# Editing a nanobody against flavin reductase

Target, a bacterial flavin reductase: MKRTPITFSQLKAQPFEIFNTGWFILSAGDFAKGEYNGMTISWGSFGTLWGKPFAMVVVRPQRHTLPFLDNGDSFTLSAFGPEHKDALKFFGSKSGAQFDKFKETGLIAEAAQSVAAPAIAEAELVIECRKTYADWMKPECFIDTKAIADWYPAKDFHKIVFGEVTAVSAVEKYWK

Starting nanobody, numbered sequentially rather than by an antibody scheme: EVQLVESGGGLVQAGGSLRLSCVASGIDIDGLYMAWYRQPPGNERDWVATIDIDHPQYADSVKGRFTVSRDNAKNTLYLQMNSLEPEDTATYYCWDAEDQIWGQGTLVTVSS

Structure prediction before any mutation:
């Protein structure tokens, strides 16, 4: 099934389900230079900030994708049908420092429409983002301090990264 | 309702191995952030390992000796413990942070 470009306002997705159950591959870097990486995520959000659609993702400091996300201006979020769940588990469980995850899973990185970070050919939904704000979660900023014990026993607080949505492409179930 | 039930604890000599199981019911653990903790006798619970979508992290004291994994078909989280030491003696707990649920614990005793 081939994705078609859509506007962000046409997108029909249940955000809790698509993140928490469907998952995304977060991709960052520069496809044209061959310098890119990806990782599976299940946490994030969509919304409106500064009058524009945004996606927000969180990344722990030890993930190999993080340097690519930090050094580039963009990222993409790719969602898949259930036939690709094993590939998503591979991207979630393996380090890009030890594996070429695209080669190992057979997923094909390709040029995105509006950003340098790659899209993924097999994805049913691709959301392309230009980075707008990033900072680390700080322990002193937690109001619910129990969350530190629950989610950060290794003290590996997430980096929060916002991006303005610049392009969306999707198969029909995501806009019709 | 969500429940976590640990098993596989017991008495083992130093240098030995055990595999702990945590069977979940009422939730699907596939991709879920889960953890193992342990409580040595007379002490507070200590973090042992987490798994976030299948990406693991380990406390320094167990790294290289312990492995966390899950079997989604059995809805079960595992902790493989190798090269056990007497200081590994504790009650081991499975933790589901999203639902805020602990298991009942399983006792591991490592004798010298």
């Amino acid at each position: 099934m081939k994705r078609t470009p859509i506007t962000f306002s046409q997108l029909k997705a249940q955000p809790f389900e698509i993140f928490n159950t469907g998952w995304f591959i977060l991709s960052a870097g520069d496809f044209a230079k061959g310098e890119y990486n990806g990782m599976t995520i299940s946490w994030g959000s969509f919304g409106t900030l500064w009058g524009k659609p945004f996606a927000m993702v969180v990344v722990r400091p030890q993930r190999h994708t993080l340097p690519f996300l930090d050094n580039g201006d963009s990222f993409t979020l790719s969602a898949f049908g259930p036939e690709h769940k094993d590939a998503l588990k591979f991207f979630g469980s393996k380090s890009g420092a030890q594996f070429d995850k695209f080669k190992e899973t057979g997923l094909i990185a390709e040029a995105a429409q509006s950003v340098a970070a790659p899209a993924i050919a097999e994805a049913e939904l691709v959301i392309e983002c230009r980075k707008t704000y990033a900072d680390w979660m700080k322990p002193e900023c937690f109001i619910d301090t129990k969350a530190i014990a629950d989610w950060y026993p290794a003290k590996d607080f997430h980096k929060i990264v916002f991006g303005e949505v610049t392009a969306v492409s999707a198969v029909e179930k995501y806009w019709k | 309702e969500v429940q976590l039930v640990e098993s596989g604890g017991g008495l083992v000599q130093a240098g030995g191995s055990l595999r702990l199981s945590c069977v979940a019911s009422g939730i699907d653990i596939d991709g879920l952030y889960m953890a193992w903790y342990r409580q040595p006798p007379g002490n507070e619970r200590d973090w042992v390992a987490t798994i976030d979508i299948d990406h693991p992290q380990y406390a320094d004291s167990v790294k290289g000796r312990f492995t966390v994994s899950r079997d989604n078909a059995k809805n079960t989280l595992y902790l493989q413990m190798n090269s056990l030491e007497p200081e590994d003696t504790a009650t081991y707990y499975c933790w589901d942070a999203e639902d805020q649920i602990w298991g009942q614990g399983t006792l591991v005793t490592v004798s010298s």

All structures and binding effects described here are predicted by computation, not measured in a laboratory.

## 1. Position 53

What does glycine in place of the binder's Ile53, in CDR2, do?

The edit is predicted to be very damaging. Ile53 packs against the target's Thr40 and Gly92, whereas the variant has no reliable binding pose. Glycine has no side chain, so it probably removes hydrophobic packing and loosens the loop.

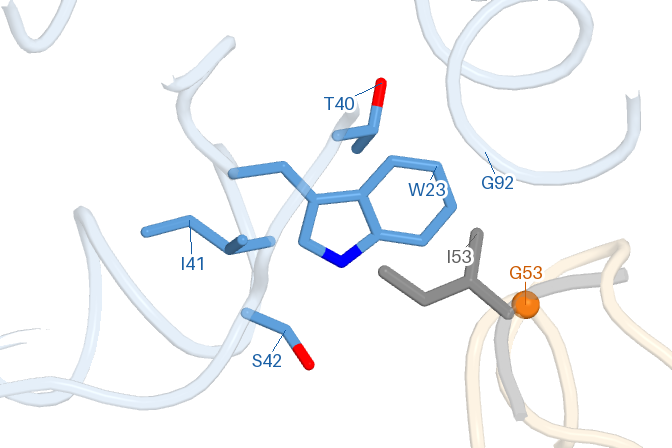
Glycine in place of Ile53, overlaid near target Thr40 and Gly92, with the old side chain gray, the new residue orange and the target blue. Each close-up shows one of several predicted models, with close polar atoms joined by dashes; the text goes by what most predictions agree on, which may be fewer bonds.

## 2. Positions 52 and 97

How does the binder fare with asparagine in place of Asp52 (CDR2) and glutamine in place of Ala97 (CDR3)?

Predicted binding is sharply reduced, and the pose becomes uncertain. In the parent sequence, Asp52 forms a salt bridge with target Arg60 and Ala97 rests against target Trp151. Either the lost charge or the added polar bulk could be responsible.

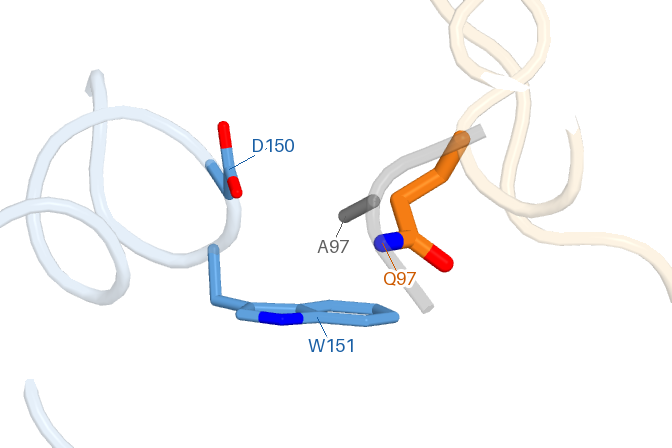
Glutamine in place of Ala97, beside target Asp150 and Trp151.

## 3. Position 33

What follows from asparagine in place of Tyr33, in CDR1?

The modelled interaction gets much weaker, with no dependable pose. Tyr33 lies against the target's Arg60 and Trp151 and hydrogen-bonds to the Trp151 backbone. Asparagine can form hydrogen bonds too, but probably lacks the necessary reach and flat surface.

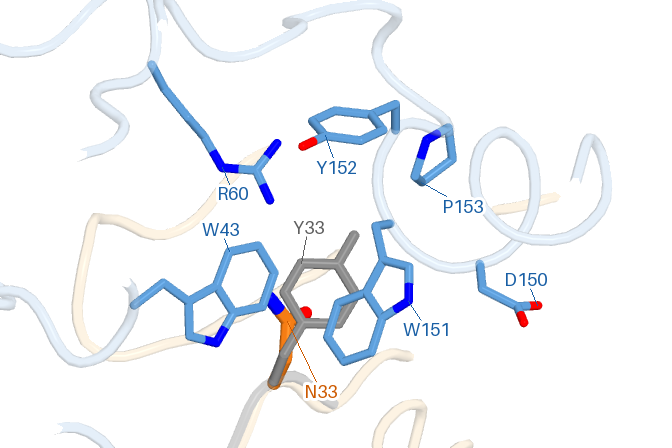
Asparagine in place of Tyr33, near target Arg60 and Trp151.

## 4. Positions 30 and 97

What is the effect of glycine in place of Asp30 (CDR1) with tyrosine in place of Ala97?

The predicted effect is negative. Position 30 loses its salt bridge to target Lys89, and binder Gln100 loses its hydrogen bond to target Asp150. Tyr97 touches Asp150 as well as Trp151, and binder Asp54 gains a salt bridge to target Arg63, but these gains apparently fail to compensate. Neither edit can be blamed alone.

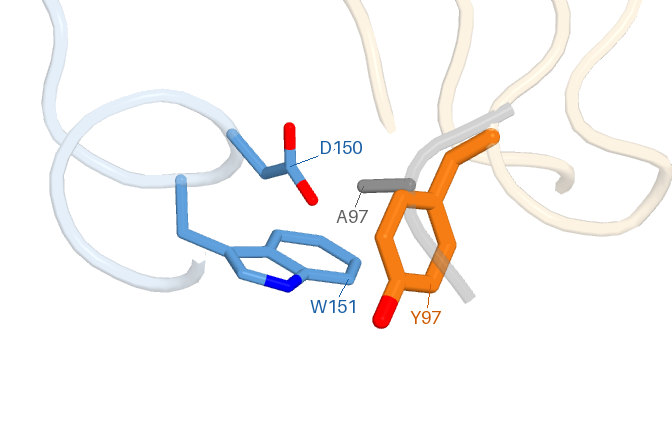
Tyrosine in place of Ala97, beside target Asp150 and Trp151.

## 5. Position 33

What about alanine in place of Tyr33?

This edit is expected to hurt badly, leaving no trustworthy pose. A methyl group can hardly replace the ring's contacts with target Arg60 and Trp151. Together with the asparagine variant, this suggests that a small side chain, polar or not, is insufficient.

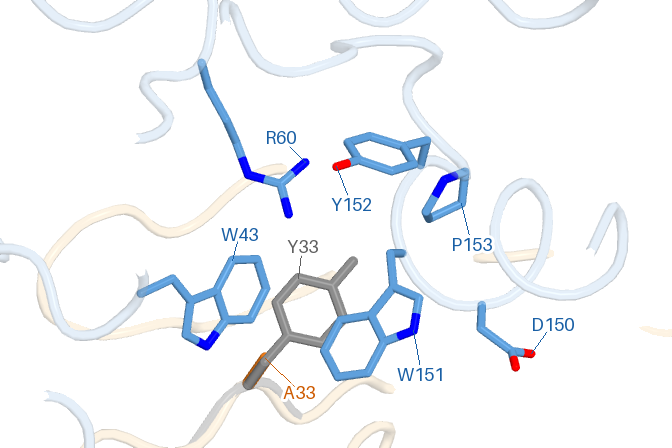
Alanine in place of Tyr33, overlaid near target Arg60 and Trp151.

## 6. Positions 54 and 98

What happens with arginine in place of Asp54 (CDR2) and glutamine in place of Glu98 (CDR3)?

Predicted binding is greatly reduced, and the binder cannot be placed reliably. Asp54 only grazes the target's Lys89, Gly92 and Ser93, and Glu98 its Asn20 and Trp151, so lost contacts explain little. Arginine may be repelled by nearby target Arg60 and Arg63, though the edits are not separated.

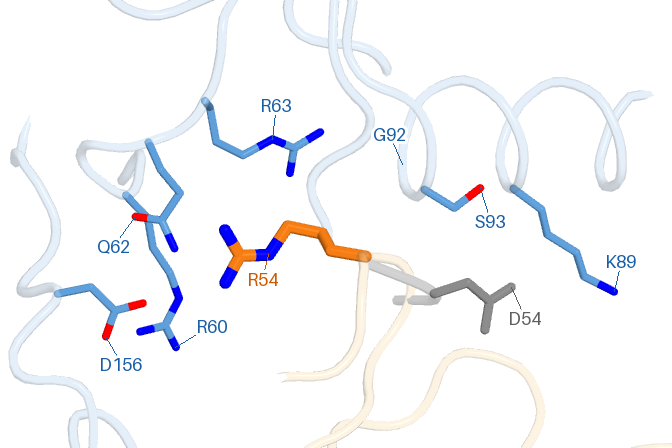
Arginine in place of Asp54, near target Arg60, Arg63 and Lys89.

## 7. Positions 30 and 95

How do serine in place of Asp30 and serine in place of Trp95 (CDR3) affect the binder?

The pair is predicted to be highly damaging, with no settled pose. Asp30 pairs with target Lys89 and Trp95 leans on target Asp150. Serine offers neither the charge nor the broad ring, and either loss may matter.

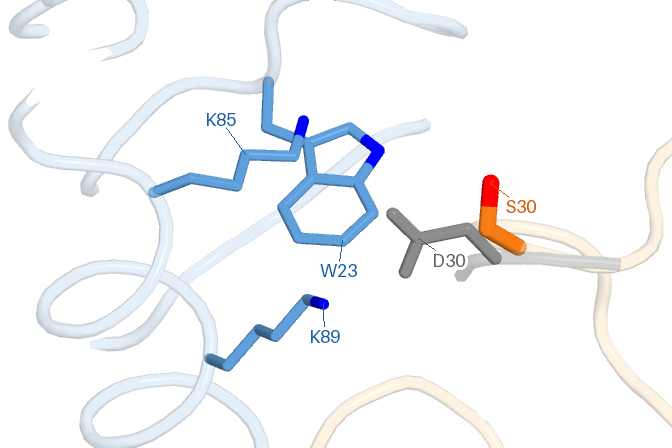
Serine in place of Asp30, overlaid near target Lys85 and Lys89.

## 8. Position 54

What does glutamate in place of Asp54 do?

The edit is predicted to be advantageous. Where aspartate only brushes the target, Glu54 packs against target Arg63 and forms a salt bridge with it, probably helped by one extra carbon of reach. Binder His55 also gains packing and a backbone hydrogen bond at target Ser95. This variant becomes the parent sequence.

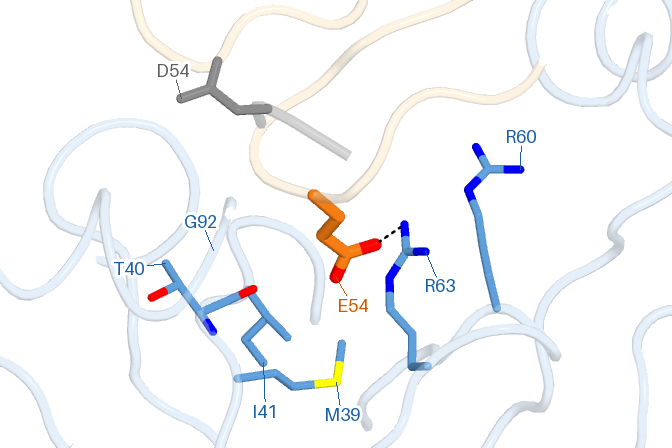
Glutamate in place of Asp54, overlaid near target Arg60 and Arg63.

## 9. Positions 33 and 53

What comes of histidine in place of Tyr33 with lysine in place of Ile53?

The predicted effect is strongly negative, and no convincing pose emerges. In the parent sequence, Tyr33 engages target Trp151, while Ile53 sits against target Trp23, Thr40, Ile41 and Ser42. A charge on that partly hydrophobic patch could be costly, as could the smaller ring at position 33.

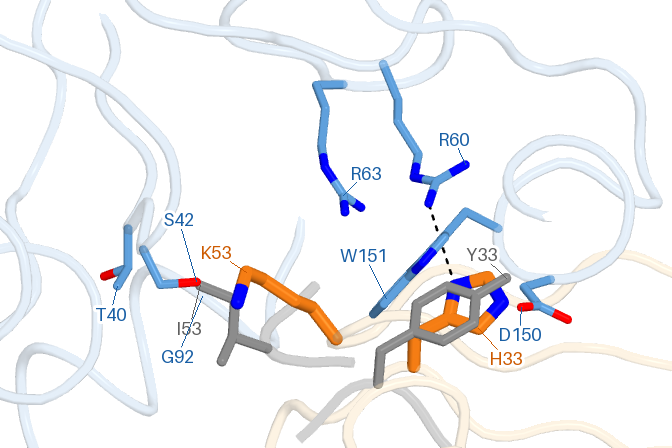
Histidine in place of Tyr33 and lysine in place of Ile53, near target Thr40, Ser42 and Trp151.

## 10. Position 33

How does tryptophan in place of Tyr33 fare?

The modelled interaction gets weaker. Trp33 still packs on target Trp151 and also touches Arg60, but hydrogen-bonds to the backbone of Asp150 instead of Trp151. The contacts do not clearly explain the loss; the larger ring may fit less comfortably.

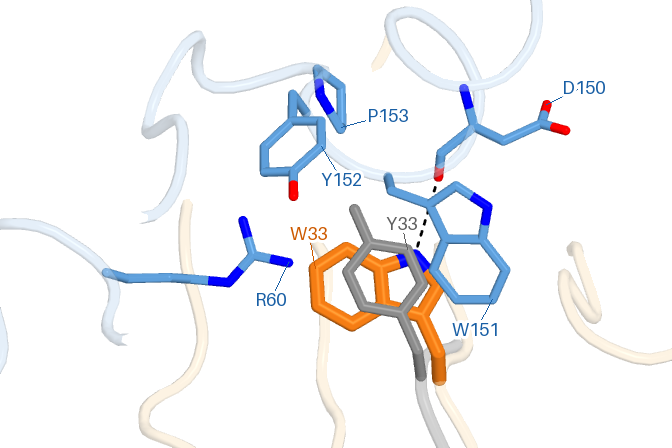
Tryptophan in place of Tyr33, near target Arg60, Asp150 and Trp151.

## 11. Positions 33 and 53

What about phenylalanine in place of Tyr33 with leucine in place of Ile53?

Predicted binding is essentially unchanged. Phe33 lacks tyrosine's hydrogen bond but packs against target Arg60 and Trp151, while Leu53 moves from the patch around target Thr40 to Gly92. Elsewhere, binder His55 and Gln57 lose hydrogen bonds and Asp52 regains its salt bridge to target Arg60. The ring may matter more than its hydroxyl, although the edits could offset each other. Neither is kept.

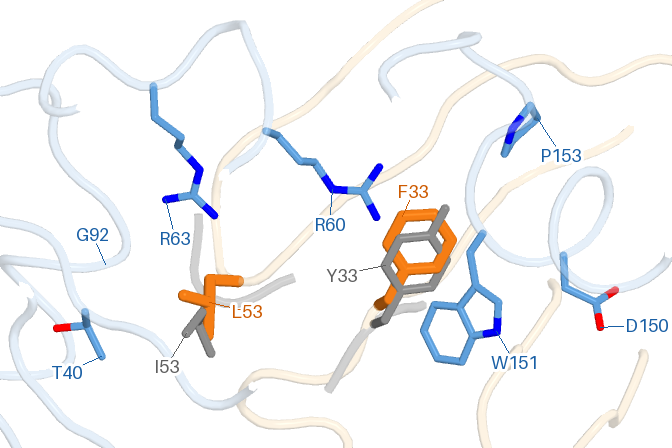
Phenylalanine in place of Tyr33 and leucine in place of Ile53, near target Arg60, Gly92 and Trp151.

## 12. Position 55

What is the effect of valine in place of His55, in CDR2?

The edit is expected to help. His55 touches the target's Lys94 and Ser95 and hydrogen-bonds to the Ser95 backbone, whereas Val55 simply packs against Ser93. These contacts do not account for the gain, though a compact nonpolar group may be easier to bury. Val55 joins Glu54 in the parent sequence.

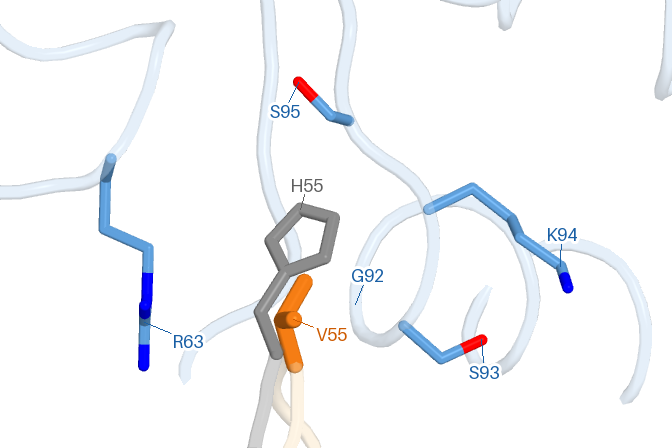
Valine in place of His55, near target Ser93, Lys94 and Ser95.

## 13. Position 53

What follows from valine in place of Ile53?

Predicted binding is reduced. Val53 touches the same target residues, Trp23, Thr40, Ile41 and Ser42, but with one carbon fewer may fill the space less well. Binder Val55 gains a backbone hydrogen bond to target Gly92, while binder Trp95 loses contact with target Asp150.

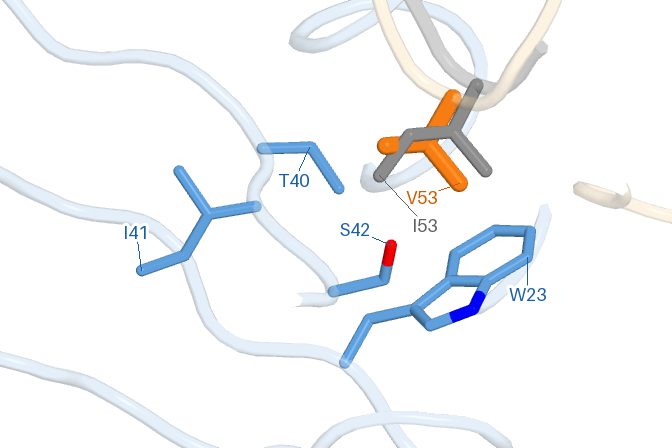
Valine in place of Ile53, against target Trp23, Thr40, Ile41 and Ser42.

## 14. Positions 54 and 57

What happens with aspartate in place of Glu54 and leucine in place of Gln57, both in CDR2?

The modelled interaction gets stronger. Position 54 gives up its salt bridge to target Arg63 and only skims Ser95 and Gln98. Position 57 trades a hydrogen bond to target Gln62 for packing against Ala154 and Asp156.

The pose also shifts: binder Asp30 switches from target Lys89 to Lys94, and binder Tyr33 exchanges its hydrogen bonds to the target backbone for packing on Arg60 and Pro153. Leucine's nonpolar contact may favor this arrangement, but neither edit is tested alone here. Both enter the parent sequence.

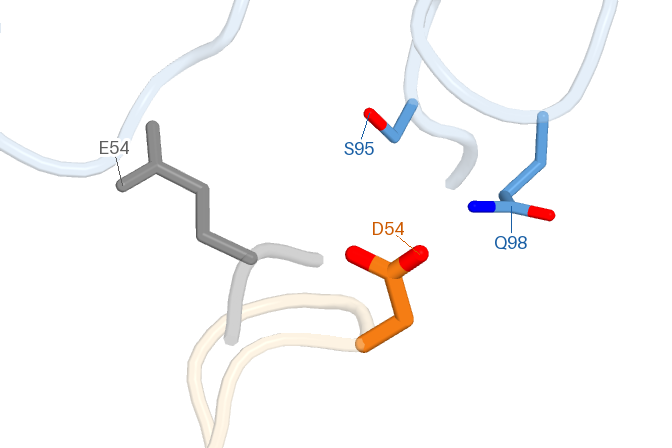
Aspartate in place of Glu54, overlaid near target Ser95 and Gln98.

## 15. Positions 52 and 57

How does the binder fare with tyrosine in place of Asp52 and aspartate in place of Leu57?

The pair is expected to hurt severely, leaving the pose unresolved. In the parent sequence, Asp52 hydrogen-bonds to target Gln62 and pairs with Arg63, while Leu57 rests on target Ala154 and Asp156. Tyrosine cannot form that salt bridge, and Asp57 would probably face a like charge. Either could contribute.

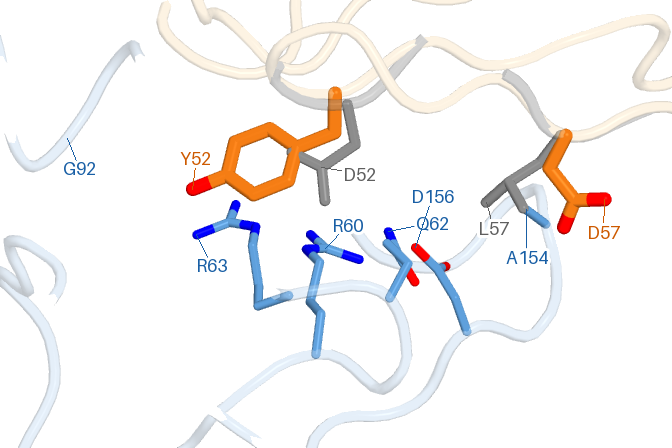
Tyrosine in place of Asp52 and aspartate in place of Leu57, overlaid near target Gln62, Arg63, Ala154 and Asp156.

## 16. Position 33

What does lysine in place of Tyr33 do?

The predicted effect is strongly negative, with no credible pose. Tyr33 now packs against the target's Arg60, Pro153 and Asp156 and hydrogen-bonds to Asp156. Lysine might pair with that aspartate, but it lacks a ring and would bring positive charge close to Arg60.

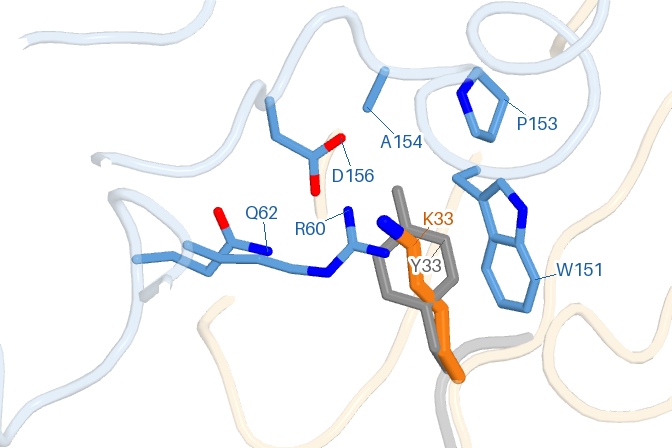
Lysine in place of Tyr33, overlaid near target Arg60, Pro153 and Asp156.

## What the predictions favor

The best design overall is variant 14, with predicted binding much improved over the start and a confidently modelled interface. It carries valine in place of His55 and leucine in place of Gln57, with position 54 back to aspartate.

Its sequence: EVQLVESGGGLVQAGGSLRLSCVASGIDIDGLYMAWYRQPPGNERDWVATIDIDVPLYADSVKGRFTVSRDNAKNTLYLQMNSLEPEDTATYYCWDAEDQIWGQGTLVTVSS

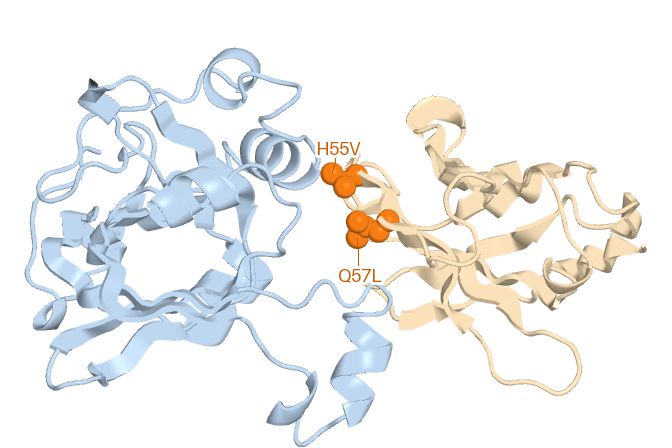
The final complex, with the target pale blue, the binder pale orange and the changed side chains as orange spheres.

The predictions favor a tyrosine-sized aromatic ring at binder position 33, against target Arg60 and Pro153, and a hydrophobic side chain as large as isoleucine at 53. Valine suits position 55, which ends up against target Gln62, and leucine appears to suit 57, beside Ala154. Binder Trp47, Trp95, Ala97 and Gln100 cover the target stretch from Asp150 to Ala154.

Acidic side chains at 30 and 52 meet the target's Lys94 and Arg63, although their value is inferred only from paired edits. Position 54 takes either acid, depending on the pose.

The predictions argue against small residues, lysine or tryptophan at 33, and against shrinking Ile53. Less certainly, they disfavor positive charge at 53 or 54 and negative charge at 57.